Engineer: Which surface of the target, a YdhG-like domain-containing protein, does this minibinder cover?

The target sequence is MEKNTPKMQFKNTDEYISSFPENVQNILNKLRDIIRESAPDAEEAISYGMPTFKLNGNLVHFAAYKNHIGFYPTPSGITAFEKELFSYKQSKGAVQFPIDKPIPFDIVKQIVEFRVKENKAKAGTKRTSTKVKSNYI

The starting binder is MKAKEFIEKFKKGEFDEEIDDYPAVERLMMIAQDEDATEEEAEQFAKIVLAEFPDVTDEDVKELVKIILELQKEYKAAEAAAQ

Modelled complex:
Amino acid sequence: MEKNTPKMQFKNTDEYISSFPENVQNILNKLRDIIRESAPDAEEAISYGMPTFKLNGNLVHFAAYKNHIGFYPTPSGITAFEKELFSYKQSKGAVQFPIDKPIPFDIVKQIVEFRVKENKAKAGTKRTSTKVKSNYI
Amino acid sequence: MKAKEFIEKFKKGEFDEEIDDYPAVERLMMIAQDEDATEEEAEQFAKIVLAEFPDVTDEDVKELVKIILELQKEYKAAEAAAQ
Repeated sequence: MEKNTPKMQFKNTDEYISSFPENVQNILNKLRDIIRESAPDAEEAISYGMPTFKLNGNLVHFAAYKNHIGFYPTPSGITAFEKELFSYKQSKGAVQFPIDKPIPFDIVKQIVEFRVKENKAKAGTKRTSTKVKSNYI
Repeated sequence: MKAKEFIEKFKKGEFDEEIDDYPAVERLMMIAQDEDATEEEAEQFAKIVLAEFPDVTDEDVKELVKIILELQKEYKAAEAAAQ
């Protein structure tokens, strides 16, 4: 019996989602639908082998793992929803939702809406890009 | 940023949260936190992440795999101590 890792090179989100079992596909499609609903102007791409949404920069990412979904709303998204996310395994910029438990889609929607507002505010000022480039050698 | 520079920053755990490559950091942290991930899986993740950086070498991939596996041991130890 040969041990195989999943395909990691995908052209788009549809191809990525199609590579998983049906129960995982259902979860991933619902995540994508919620993000599209909350950010209808976001561009979809694949970065670092995972579905990526961009709206004036990175918005959110998600990926499936063996036993959980990884959701990547950036550190600000994690921090802003610390109370809602406290029971999930997480890092500074990512949170894990076990596949064998209900996915908190209502919280995901709120996080995406927050990130949309945050990115739109940054685009209006261009503050992040300007500050990063100021007067470094 | 070159692959070697990314690896050095990842090893230190000190990334500017505003850089475009921060999702790369979190992608690698996710596999490190997976106690069931094999070395082969860690290598696959290292390759896919580093492919988006210029000047990646086989040595860079091997170094990142080593770092991921060391982090995995730390997460396993921390989880065991909490039980």

Analyst: It covers strands and loops rich in tyrosine and edged with lysines. The binder's second helix lies across target Tyr48, Tyr65 and Tyr72, with its third helix alongside. All structures and outcomes here are computed, not measured. Each design is compared with the baseline, the best so far.

Engineer: What happens with p.Pro23Asp in the second helix and p.Glu40Asp in the third?

Analyst: Predicted affinity falls sharply, and no reliable binding arrangement emerges. Binder Pro23 packs against target Tyr48 and His61, while Glu40 has no stable contact. Putting a charge against those rings may be the problem, though the changes aren't separated.

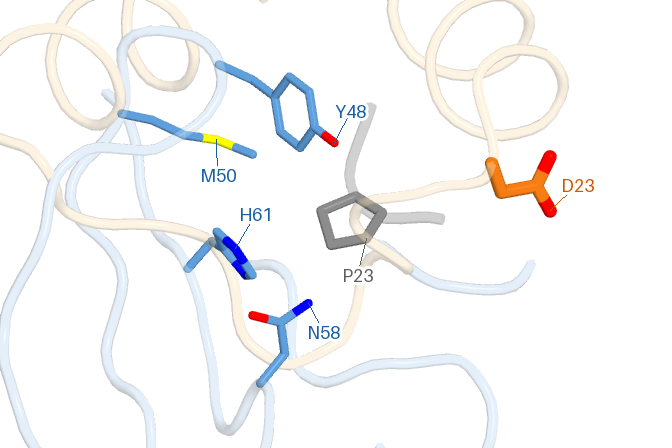
Overlaid on the earlier pose, p.Pro23Asp appears near Tyr48 and His61, with the old side chain gray, the new one orange and target residues blue. In every panel, a dashed line is a polar contact in that particular model; a bond that most other predictions lack is treated as absent in the text.

Engineer: And p.Glu26Lys in the second helix, with p.Phe53Leu in a loop?

Analyst: This pair scores far below the baseline, with uncertain placement. Binder Glu26 packs on target Tyr72 and hydrogen-bonds to Ser91 and the Gly93 backbone; lysine cannot accept such bonds. Binder Phe53 only grazes target Tyr48.

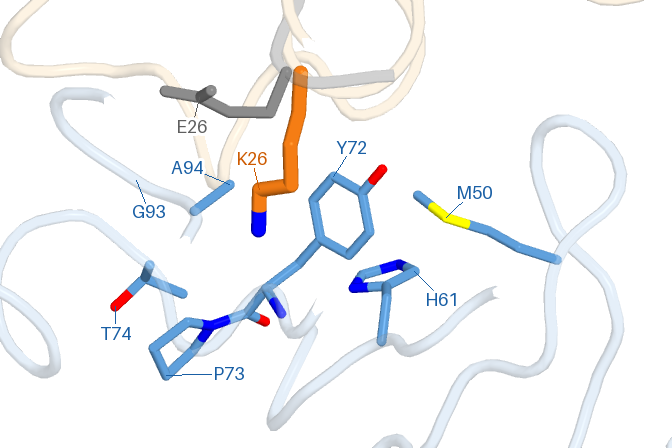
Here p.Glu26Lys is overlaid on the earlier pose, near target Tyr72 and Gly93.

Engineer: What about p.Phe53Ala alone?

Analyst: It is predicted to be harmful. The light touch on target Tyr48 disappears, as do binder Asp20's backbone bond to target Asn58 and binder Glu52's packing on target Ser47. The ring may help position other binder residues.

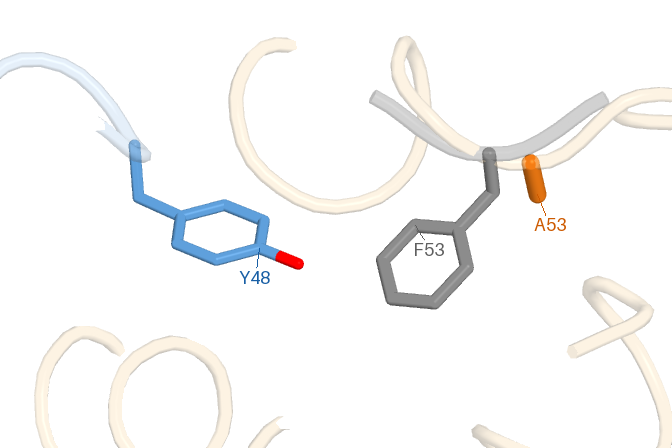
The change p.Phe53Ala is shown with target Tyr48.

Engineer: Does reversing a charge with p.Glu40Arg matter?

Analyst: It is predicted to be harmless, with no gain either. Neither side chain makes a lasting target contact, so the baseline stays.

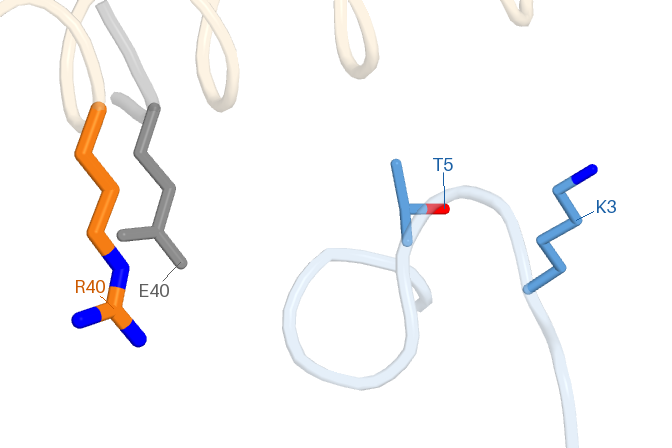
Target Lys3 and Thr5 accompany p.Glu40Arg.

Engineer: How about p.Glu17Lys in a loop, with p.Glu79Tyr in the fourth helix?

Analyst: Predicted affinity is much lower, and the model cannot place the binder dependably. Binder Glu17 packs on target Pro75 and forms a salt bridge with Lys92, which lysine could repel. Binder Glu79 merely brushes target Lys89, but its replacement may contribute.

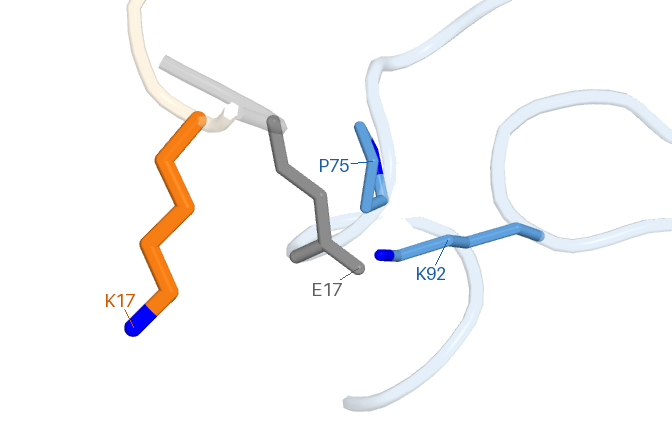
This view shows p.Glu17Lys with target Pro75 and Lys92.

Engineer: What does the loop change p.Ile19Ser do?

Analyst: Predicted affinity rises greatly, making this the new baseline. Neither residue steadily contacts the target, so the effect looks indirect. Elsewhere, binder Gln33 gains a hydrogen bond to the target Gln90 backbone, and binder Glu79 a salt bridge with target Lys89. A small polar residue may let the loop settle differently.

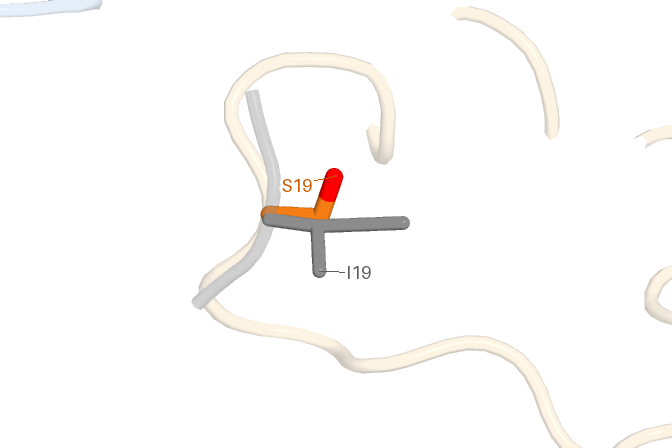
No target residue is near enough to draw beside p.Ile19Ser.

Engineer: And the conservative p.Glu26Gln?

Analyst: It scores far below the baseline. Glutamine keeps target Tyr72 packing and the Ser91 bond, but loses Ala94 and the Gly93 backbone bond. Binder Gln33 also releases target Gln90. Similar shape apparently isn't enough to preserve this network.

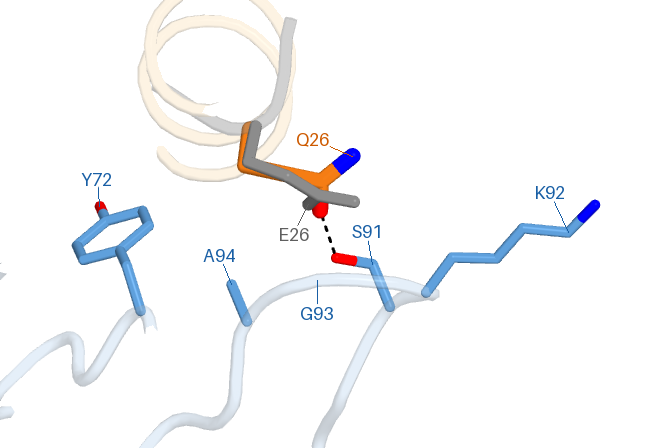
Target Tyr72, Ser91 and Gly93 surround p.Glu26Gln.

Engineer: What about p.Met30Asp, farther along that helix?

Analyst: Predicted affinity falls. Methionine packs among target Tyr65, His68, Gly70, Tyr72 and Gln96. Aspartate adds hydrogen bonds to His68, Tyr72 and Gln96 but loses Gly70, and binder Gln33 loses its backbone bond to target Lys89. In this setting, the new bonds may not repay the cost of burying a charge.

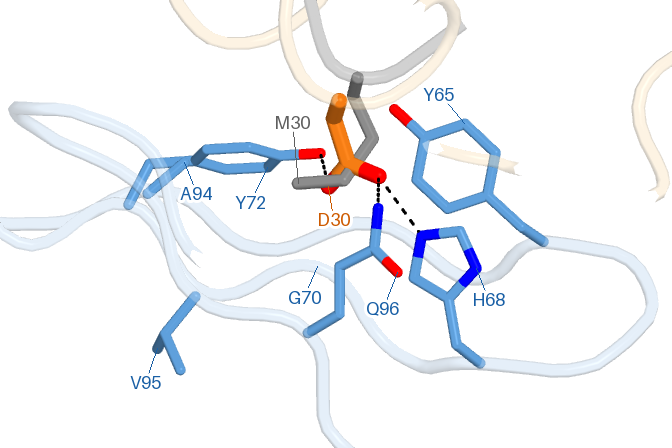
The change p.Met30Asp appears among target His68, Tyr72 and Gln96.

Engineer: And p.Glu26Lys by itself?

Analyst: It is predicted to be very harmful, leaving no trustworthy pose. This time the lysine alone is responsible, perhaps because its positive charge suits neither target Tyr72 nor the loop carrying Lys92.

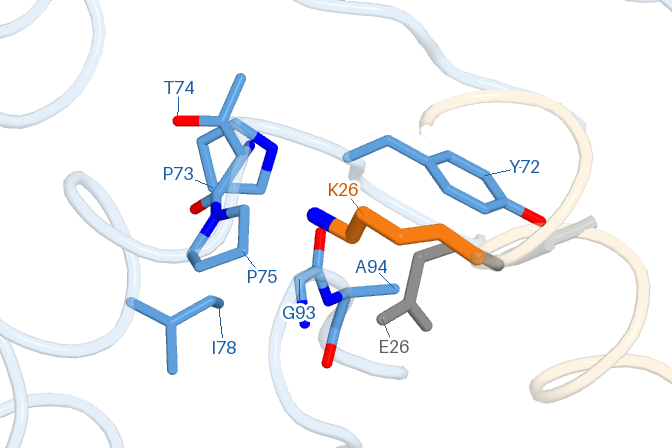
An overlay on the earlier pose shows p.Glu26Lys near target Tyr72 and Ala94.

Engineer: What if p.Met30Asp comes with its neighbor p.Met29Asp?

Analyst: Predicted affinity is lower. Binder Asp30 bonds to target His68, Tyr72 and Gln96 again, while Asp29 only skims target Ser91, where methionine had no firm contact. Binder Pro23 loses target Tyr48, and binder Gln33 loses target Gln90. The second acid offers no rescue.

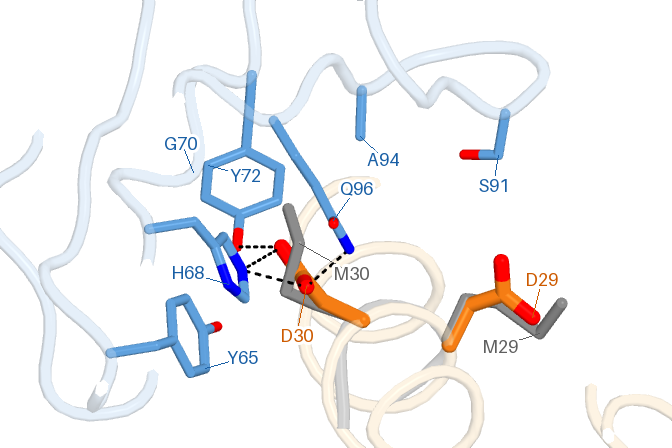
Both p.Met29Asp and p.Met30Asp are shown with target His68, Ser91 and Gln96.

Engineer: How do p.Glu17Gln, p.Glu26Leu and the third-helix change p.Glu52Lys fare?

Analyst: They score far below the baseline. The binder shifts, Gln17 lacks the salt bridge to target Lys92, and Leu26 retains only target Tyr72. Binder Lys52 still meets target Tyr48 but loses Ser47. Blame can't be assigned to any one change.

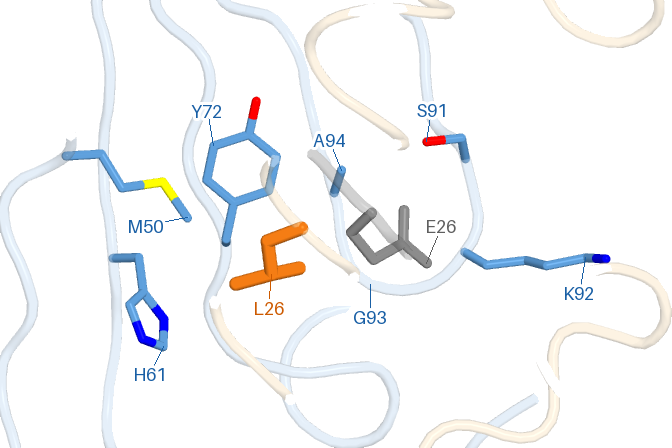
Here p.Glu26Leu is drawn with target Tyr72 and Gly93.

Engineer: And p.Glu17Arg and p.Glu52Asp, with p.Gln33Met in the second helix?

Analyst: The combination is predicted to be harmful. Binder Arg17 brings positive charge close to target Lys92. Met33 packs on target Lys89 but gives up the bonds to Lys89, Gln90 and Gln96, and the shorter Asp52 loses target Ser47. Any of these could contribute.

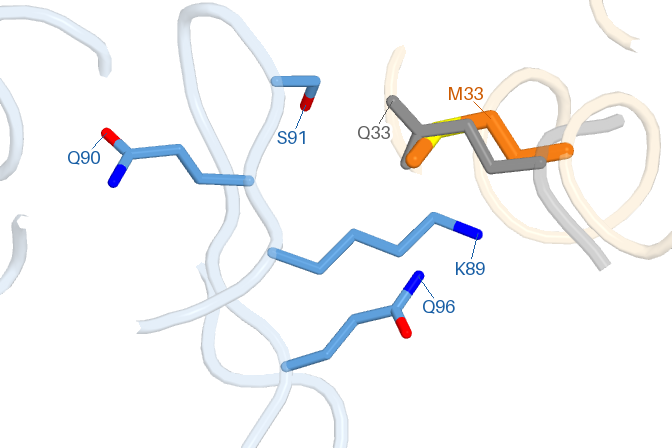
Target Lys89, Gln90 and Gln96 are drawn around p.Gln33Met.

Engineer: What about pairing p.Gln33Met with p.Glu26Met?

Analyst: Predicted affinity is essentially unchanged, so the baseline stands. Binder Met26 packs on target Tyr72, Thr74 and Gly93. Met33 keeps the backbone bond to target Lys89 and lies along Gln90, Ser91 and Gln96. Flexible nonpolar packing seems to offset the lost hydrogen bonds.

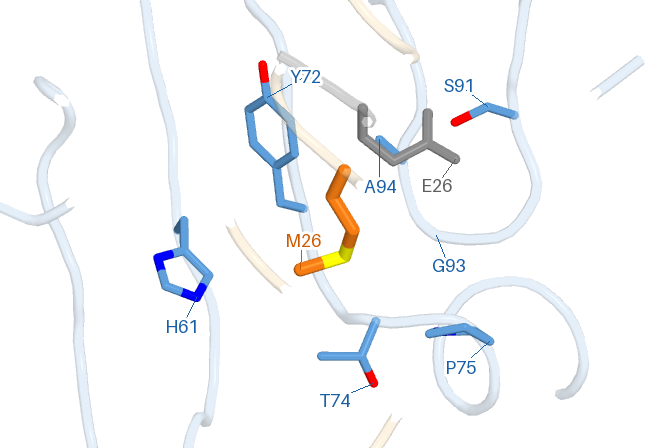
The change p.Glu26Met sits beside target Tyr72, Thr74 and Gly93.

Engineer: And p.Asp20Glu in a loop, with p.Ile48Phe and p.Glu52Val in the third helix?

Analyst: Predicted affinity falls steeply. Binder Glu20 keeps the backbone bond to target Asn58. Phe48 retains target Met8 but trades Gln9 and Tyr48 for Phe10 and Gly49, while Val52 loses target Ser47 and the Tyr48 backbone bond. A weakened hold around target Tyr48 is a plausible cause.

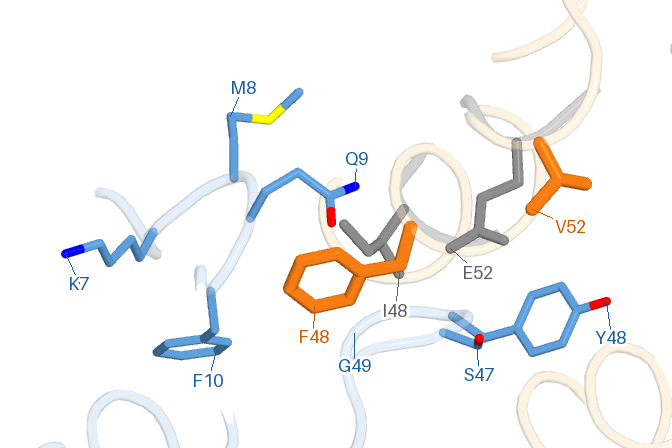
Target Met8, Phe10 and Tyr48 are shown with p.Ile48Phe and p.Glu52Val.

Engineer: What happens when p.Met30Asp and p.Gln33Met come together?

Analyst: They score above the baseline, and both carry forward. Binder Asp30 bonds to target His68, Tyr72 and Gln96, while Met33 packs along target Lys89 to Ser91 and Gln96. The backbone bond to Lys89, lost with Asp30 alone, survives. Since Asp30 alone scores lower, its value appears to depend on this neighbor, one helical turn away.

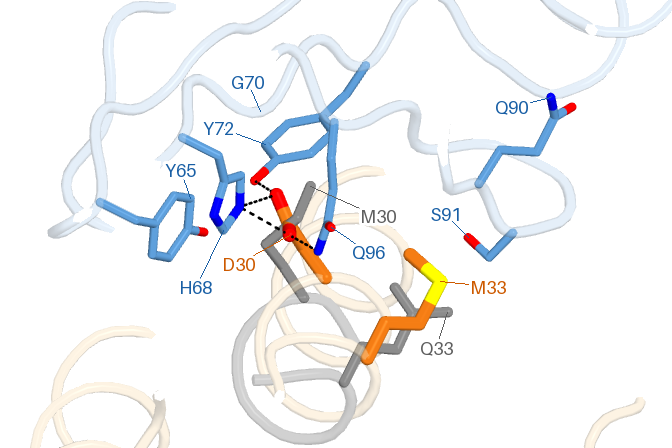
Together, p.Met30Asp and p.Gln33Met face target His68, Tyr72 and Gln96.

Engineer: How about p.Arg27Asp in the second helix, p.Asp34Met in the following loop, and p.Ile48Val?

Analyst: Predicted affinity is far lower, with no credible docking. Binder Arg27 bonds to the target Tyr48 backbone and Tyr65 and packs on Met50, a span aspartate probably cannot cover. Binder Asp34 touches target His68, and binder Ile48 touches target Met8 and Tyr48, so those changes may matter too.

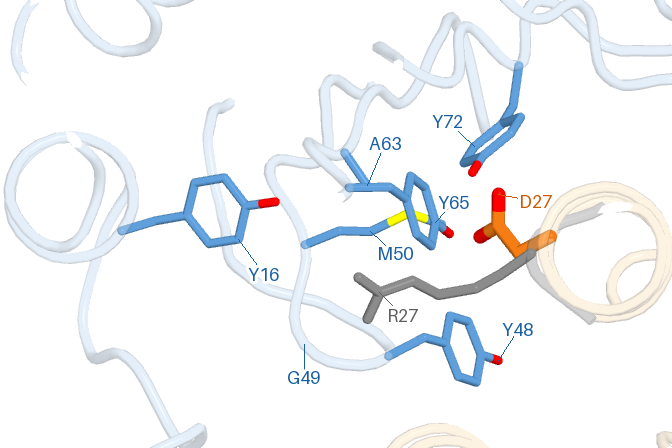
Laid onto the earlier pose, p.Arg27Asp appears with target Tyr48, Met50 and Tyr65.

Engineer: And the loop change p.Phe15Ile, with p.Asp21Glu and p.Glu26Met in the second helix?

Analyst: This set is predicted to be helpful and becomes the baseline. Binder Met26 packs on target Thr74, replacing a backbone bond, and keeps Tyr72 and Gly93. Position 15 makes no steady contact either way, and Glu21 loses the bond to target Tyr48. Binder Asp20 switches from target Asn58 to Tyr48 and gains a salt bridge with Lys54, while binder Ser19 takes over at Asn58. The credit belongs to the set.

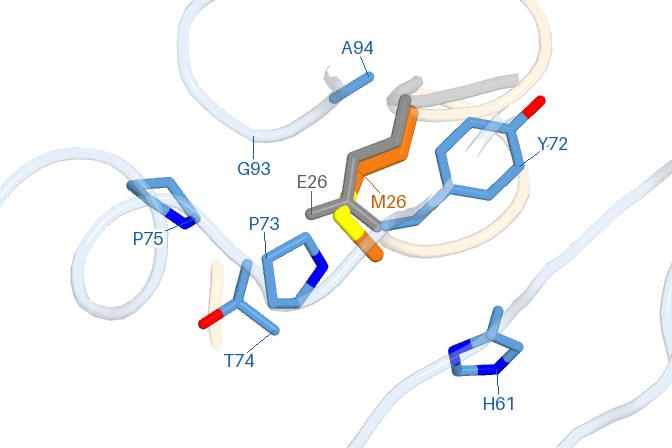
This close-up shows p.Glu26Met with target Tyr72, Thr74 and Pro75.

Engineer: What do p.Asp30Val and p.Met33Thr do?

Analyst: Predicted affinity falls. Binder Val30 still packs on target Tyr65 and Tyr72 but cannot supply aspartate's side-chain bonds. Thr33 bonds to target Gln96, yet loses the packing on Gln90, Ser91 and Ala94, probably for lack of reach.

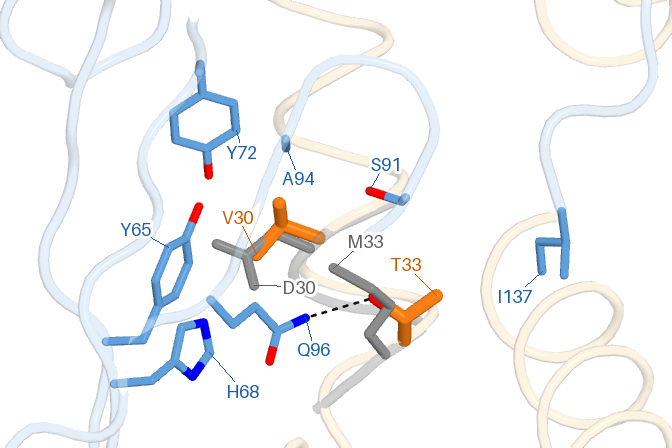
Target Tyr65, Tyr72 and Gln96 appear with p.Asp30Val and p.Met33Thr.

Engineer: And p.Met26Ile with the third-helix change p.Val49Ala?

Analyst: The design scores far below the baseline. Binder Ile26 exchanges target Thr74 for Ala94, and binder Tyr75 loses target Lys89 and Gln90. Position 49 only grazes target Tyr48 before and after. Branching at 26 may fit poorly, though alanine could also loosen the binder's own packing.

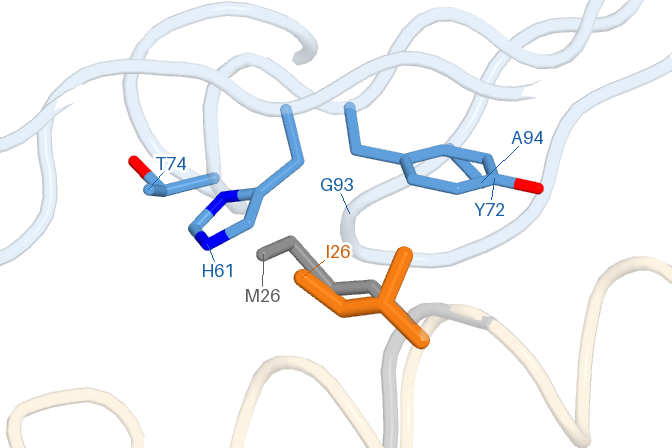
The change p.Met26Ile is shown with target Tyr72, Thr74 and Ala94.

Engineer: Which design is best overall?

Analyst: The one carrying p.Phe15Ile, p.Ile19Ser, p.Asp21Glu, p.Glu26Met, p.Met30Asp and p.Gln33Met. Its predicted affinity is much higher than the start's, and its interface is confidently modelled.

Its sequence is MKAKEFIEKFKKGEIDEESDEYPAVMRLMDIAMDEDATEEEAEQFAKIVLAEFPDVTDEDVKELVKIILELQKEYKAAEAAAQ

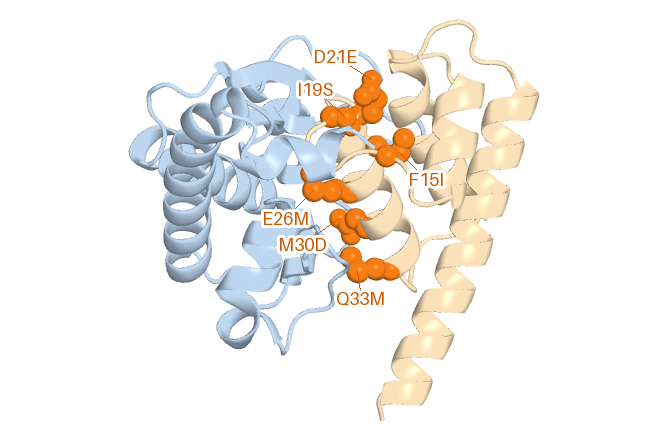
The final complex shows the target pale blue, the binder pale orange and side chains differing from the start as orange spheres.

Engineer: So what does this target want from a binder?

Analyst: The predictions favor an interface centered on the binder's second helix: Pro23 against target Tyr48 and His61, the long Arg27 reaching target Tyr48 and Tyr65, and glutamate or flexible methionine at 26 against target Tyr72. Asp30 suits target His68, Tyr72 and Gln96 when Met33 packs beside it.

Around that center, they favor serine at binder position 19, acids at 17 and 20 facing target Lys92 and Lys54, and Glu52 and Phe53 beside target Tyr48. They disfavor lysine or glutamine at 26, alanine at 53, and Asp30 with Gln33. On evidence from combined changes only, they also argue against positive charge at 17, leucine or isoleucine at 26, and aspartate at 23 or 27.